Reshaping a nanobody against a FeoA-like domain

The target was a ferrous iron transporter FeoA-like domain-containing protein from Bacillota: MRALPLNFLNVGEKGIIDTIVGGKKAAKRLIELGLNKGTQVEIVRNEGGRMIVALRGSKIAIGRGVAQKIMVNTVA

The starting binder was this nanobody, numbered sequentially along its chain: QVQLQESGGGLVQAGGSLRLSCAASGRTSSISLMAWFRQTPGKEREFVAAIDWDEGFTLYADSVKGRLTISRGNAKNTVSLQMNVLKPDDTAVYYCAANSRYPRSAENYWGQGTQVTVSS

The site combined the target's N-terminal stretch, from R2 to N10, with V21, a strand and loop at N46 to G49, the helical R64, Q68 and K69, and nearby M71. The nanobody met it with all three CDRs and part of its framework. Every structure and binding effect here, however plausible, was computed rather than measured.

Each mutant carried replacements in the nanobody and was compared with the baseline, the best design up to that point.

R104→Q + N108→F, both in CDR3, was predicted to impair binding severely, and no reliable complex emerged. R104 had only grazed the target, but N108 had hydrogen-bonded to the target's F8 backbone and N10. Phenylalanine cannot make those bonds, a possible cause.

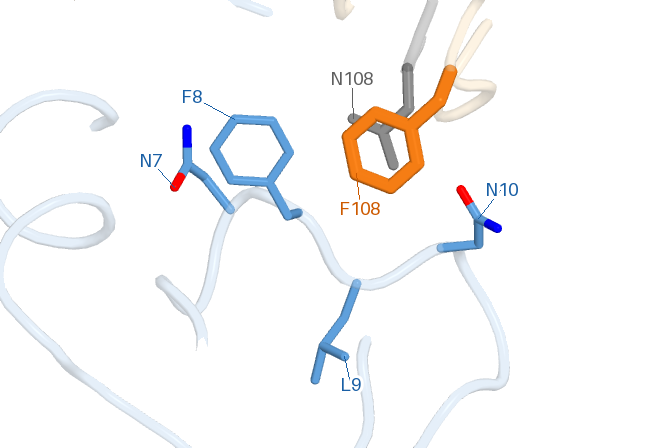
N108→F beside target N7, F8, L9 and N10, with the old side chain gray, the new one orange and target residues blue. Dashes in these pictures mark polar contacts in a single prediction; the text goes by what most predictions agree on, which may be fewer bonds.

With F57→L + R104→F, the prediction was impaired binding and an uncertain placement. In CDR2, F57 had rested against the target's V21 and K69. Leucine may have covered them less well, though the two replacements could not be separated.

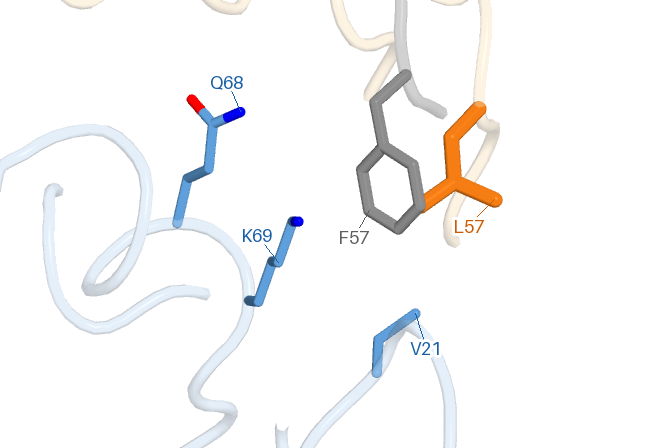
F57→L near target V21, Q68 and K69.

N99→W + A106→H was predicted to impair binding greatly, leaving no dependable model. These CDR3 residues had sat close to the target, N99 hydrogen-bonding to its N7 backbone and R64, and A106 touching its N46. Larger rings may not have fitted.

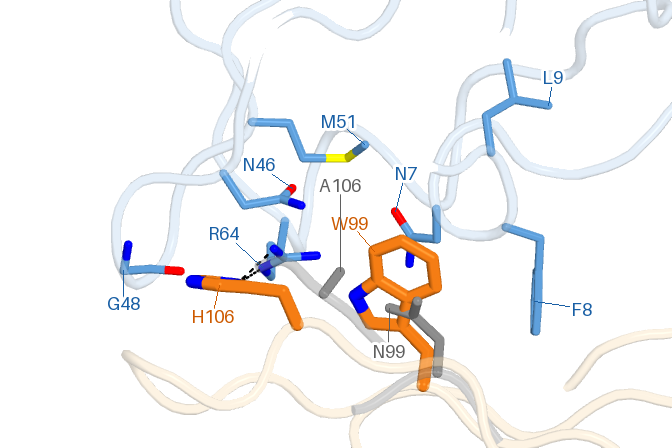
N99→W + A106→H among target residues including N7, F8, N46 and R64.

L33→M + Y102→F + S105→D left predicted binding about the same. In CDR1, methionine kept leucine's packing on the target's F8 and Q68 but lost P5 and N7. The other two positions had hardly touched the target, and the baseline stayed.

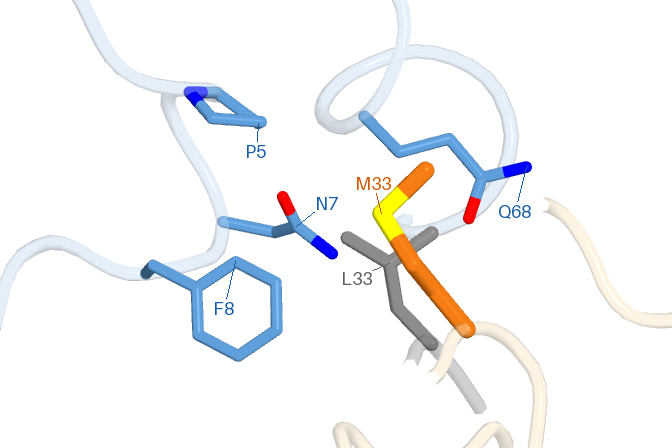
L33→M with target P5, N7, F8 and Q68.

S32→P also made little predicted difference and was not kept. This CDR1 serine had brushed the target's N7, R64 and Q68, while proline made no lasting contact. A new backbone hydrogen bond between nanobody A106 and target N46 brought no clear benefit.

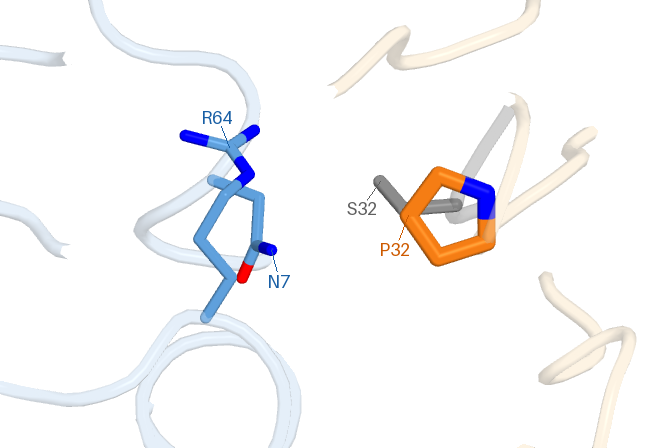
S32→P near target N7 and R64.

For R104→Y, binding was predicted to be essentially unchanged. Arginine had skimmed the target's N46 and E47, and tyrosine found no stable partner, suggesting that this position contributed little.

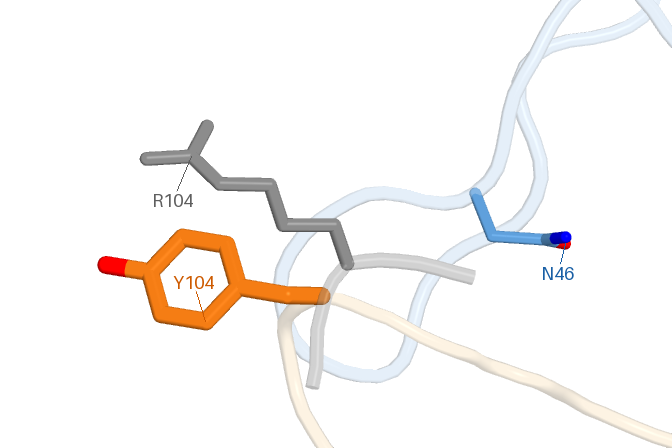
R104→Y near target N46.

N99→D was predicted to improve binding. Aspartate still packed on the target's N7 and F8 and hydrogen-bonded to N7, but the hydrogen bond to R64 became a salt bridge. The nanobody's S100 backbone also gained a bond to R64. Adding a complementary charge without adding bulk probably explained the gain, and this mutant became the baseline.

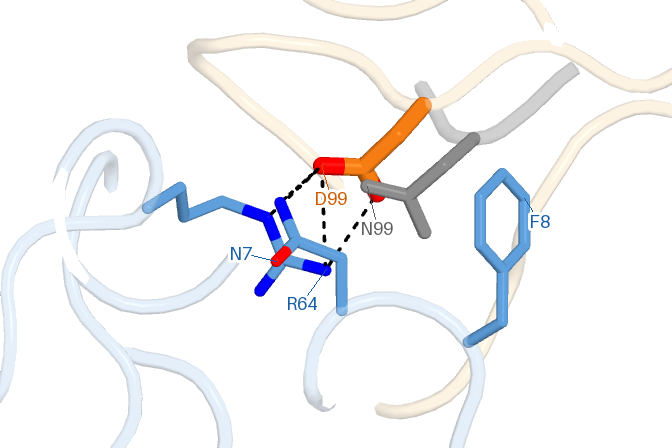
N99→D with target N7, F8 and R64.

S100→V + Y102→S + P103→D had no appreciable predicted effect and was set aside. Position 100 lost its backbone bond to the target's R64, while the other two only brushed the loop around G48. This part of CDR3 appeared tolerant.

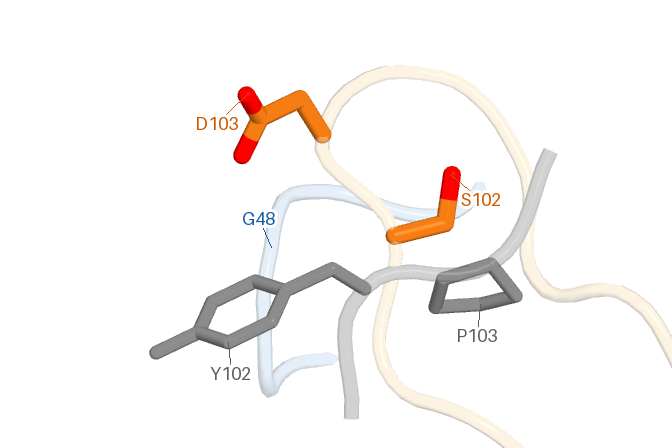
P103→D and Y102→S near target G48, with the old binder laid onto the new pose.

F57→Y + D99→G + R101→P was predicted to impair binding. Glycine gave up the bonds to the target's N7 and R64, and proline lost a backbone bond to its G49. These losses apparently outweighed new hydrogen bonds from nanobody Y57 and S32 to target Q68, and a salt bridge from nanobody E55 to target K69.

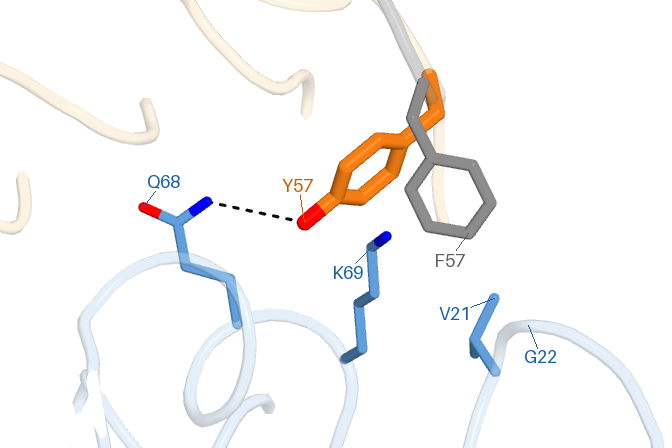
F57→Y with target V21, G22, Q68 and K69.

A large predicted impairment of binding followed S32→G + L33→A + A35→L, and the complex could not be modelled reliably. The CDR1 residues L33 and A35 had both packed on the target's F8. Shrinking one and enlarging the other may have spoiled the pocket around that ring.

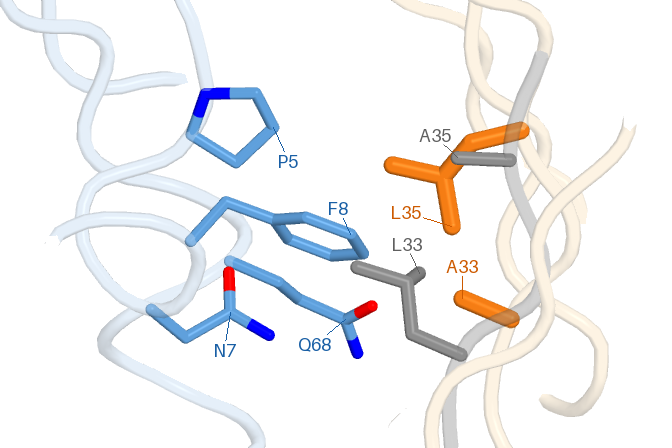
L33→A and A35→L with target P5, N7, F8 and Q68.

A35→P + E107→M was predicted to impair binding sharply, again without a trustworthy placement. E107 in CDR3 had only grazed the target's N46, whereas A35 lay against its F8. Proline, which lacks a backbone NH, could have distorted the strand supporting that contact.

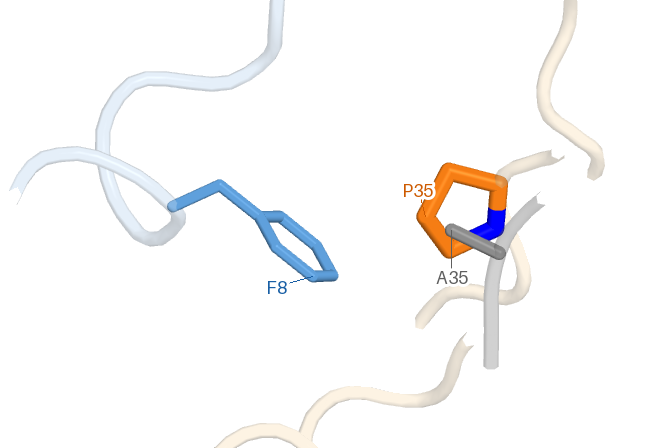
A35→P beside target F8.

S32→G + R101→M left predicted binding much as it was. The nanobody lost backbone bonds from position 101 to target G49 and from S100 to target R64, while its L59 gained packing on target M71. Neither original side chain seemed essential, but the baseline stood.

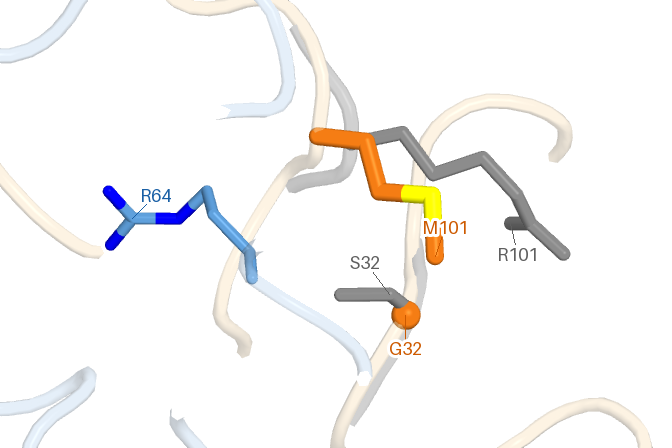
R101→M and S32→G near target R64.

D52→E + S100→P + N108→S was predicted to impair binding heavily and gave no convincing complex. D52 in CDR2 had hydrogen-bonded to the target's Q68, S100 to its R64, and N108 had packed on its F8. A longer acid, a stiffer backbone or a shorter side chain could each have been responsible.

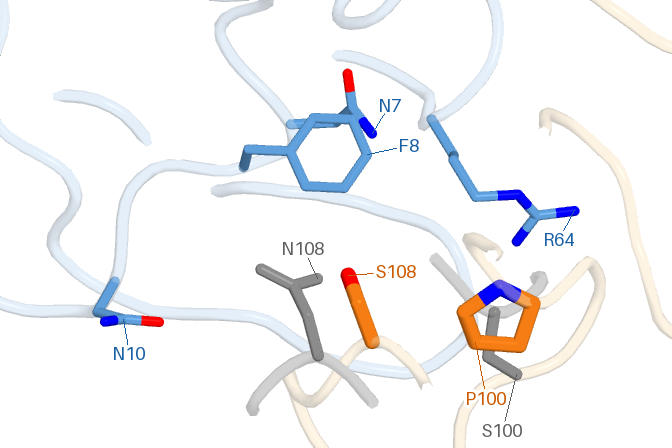
N108→S and S100→P with target N7, F8, N10 and R64.

On its own, N108→D was predicted to impair binding severely. Aspartate still packed on the target's F8, and nanobody E55 gained a salt bridge to target K69, so the contacts did not explain the result. Perhaps a partly buried charge, unable to donate hydrogen bonds, was costly here.

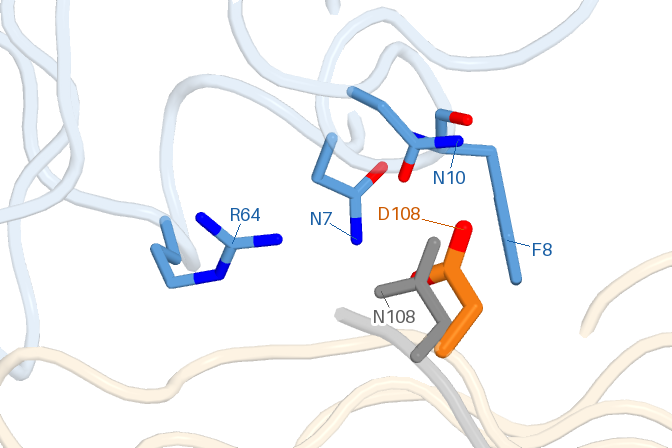
N108→D with target N7, F8, N10 and R64.

L33→M + Y102→D + E107→Y was predicted to improve binding, and all three entered the baseline. Where glutamate had barely reached the target, tyrosine packed on its N46, G49 and R64 and hydrogen-bonded to the G49 backbone. M33 added contact with target P5, D102 had no steady partner, and nanobody E55 paired with target K69. The tyrosine seemed the likeliest contributor, since glycines leave backbone accessible to a ring and its hydroxyl, but it was never tested alone.

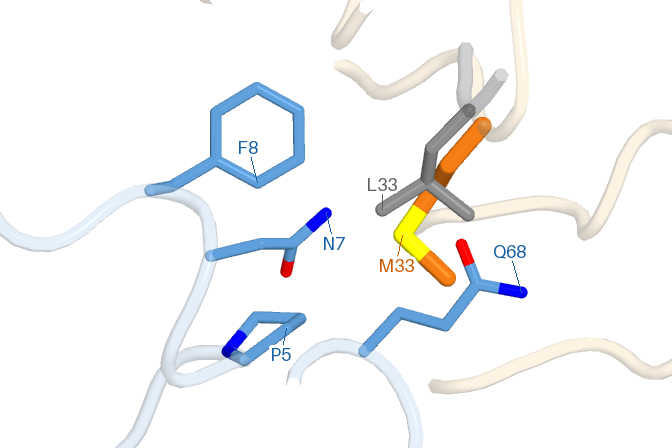
L33→M with target P5, N7, F8 and Q68.

With W53→L + N108→H, binding was predicted to improve further, and both were carried forward. Histidine kept asparagine's bond to the target's N7 backbone and its packing on F8, then added packing and a hydrogen bond to N10. Nanobody Y107 shifted from target R64 toward G48. A polar ring plausibly suited position 108, although position 53 in CDR2, despite making no steady contact, may have helped indirectly.

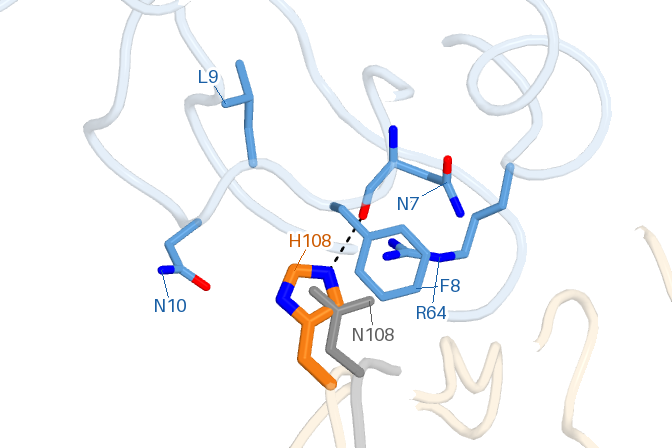
N108→H with target N7, F8, L9, N10 and R64.

L59→F + R101→S was predicted to impair binding greatly, with no reliable placement. L59 in CDR2 had fitted against the target's P5 and V21, and R101 against its G49. Since position 101 had accepted methionine, crowding by phenylalanine was a reasonable suspicion, though unproven.

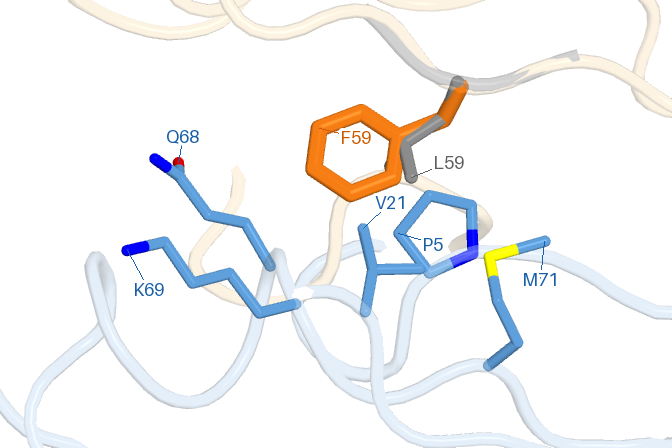
L59→F near target P5, V21, Q68, K69 and M71, with the mutant laid onto the earlier design's pose.

F57→Y + R101→Q produced no clear change in predicted binding and was not adopted. Tyrosine kept contact with the target's K69, reached V21 and hydrogen-bonded to Q68. Glutamine only skimmed target G49, and nanobody Y107 lost its hold on target G48, so gains and losses may have cancelled.

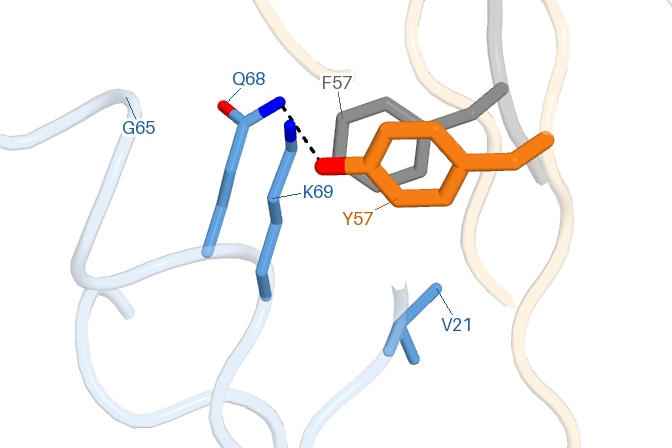
F57→Y with target V21, G65, Q68 and K69.

S32→Y + D99→F + Y107→T was predicted to impair binding drastically, and no credible complex formed. Phenylalanine could not replace the salt bridge to the target's R64, threonine was probably too short to reach its G48, and position 32 gained bulk near its Q68. Any of these could have contributed.

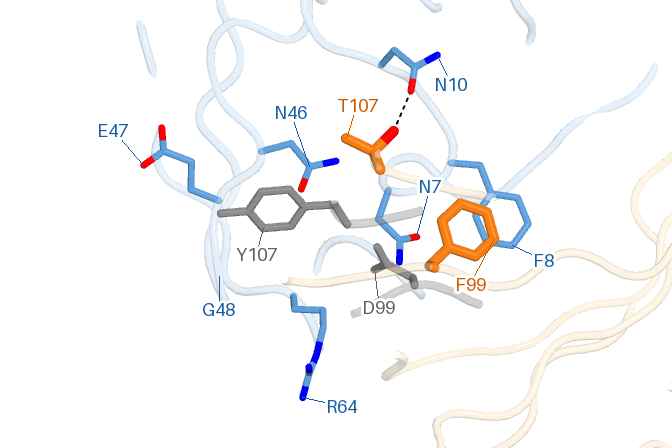
D99→F and Y107→T among target residues including N7, F8, N46, G48 and R64.

The best design carried L33→M + W53→L + N99→D + Y102→D + E107→Y + N108→H. It was predicted to bind far better than the starting nanobody, with a confidently modelled interface.

Its sequence was: QVQLQESGGGLVQAGGSLRLSCAASGRTSSISMMAWFRQTPGKEREFVAAIDLDEGFTLYADSVKGRLTISRGNAKNTVSLQMNVLKPDDTAVYYCAADSRDPRSAYHYWGQGTQVTVSS

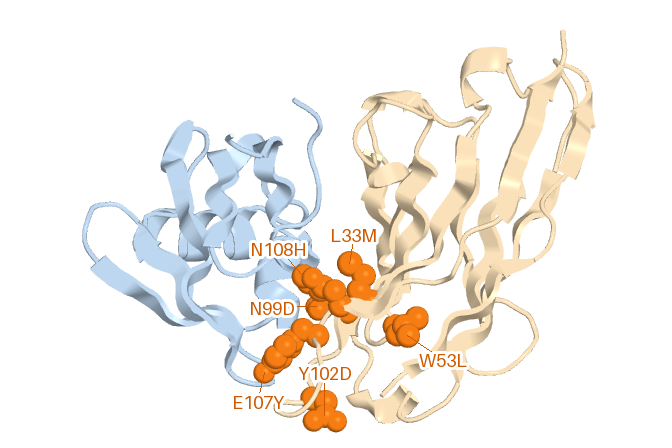
The whole final complex, with the target pale blue, the binder pale orange and side chains that differ from the start as orange spheres.

The predictions favored a close hydrophobic fit around the target's F8, supplied by nanobody M33, F37 and the small A35 and A97. Nanobody F47 and L59 extended that cover over target L4, P5, V21 and M71. Around it, they favored an aspartate at 99 for target N7 and R64, the best-isolated gain, along with a tyrosine at 107 for target N46 and G48 and a histidine at 108 for target N7, F8 and N10. At the edges, nanobody D52 and F57 met target Q68, while nanobody E46 and E55 paired with target R2 and K69.

The clearest thing to avoid was aspartate at 108. Mutants with bulky rings or glycine at 99, leucine or proline at 35, or phenylalanine at 59 were also predicted to bind worse, though always alongside other replacements. Nanobody positions 32, 102 and 104 appeared to leave more freedom.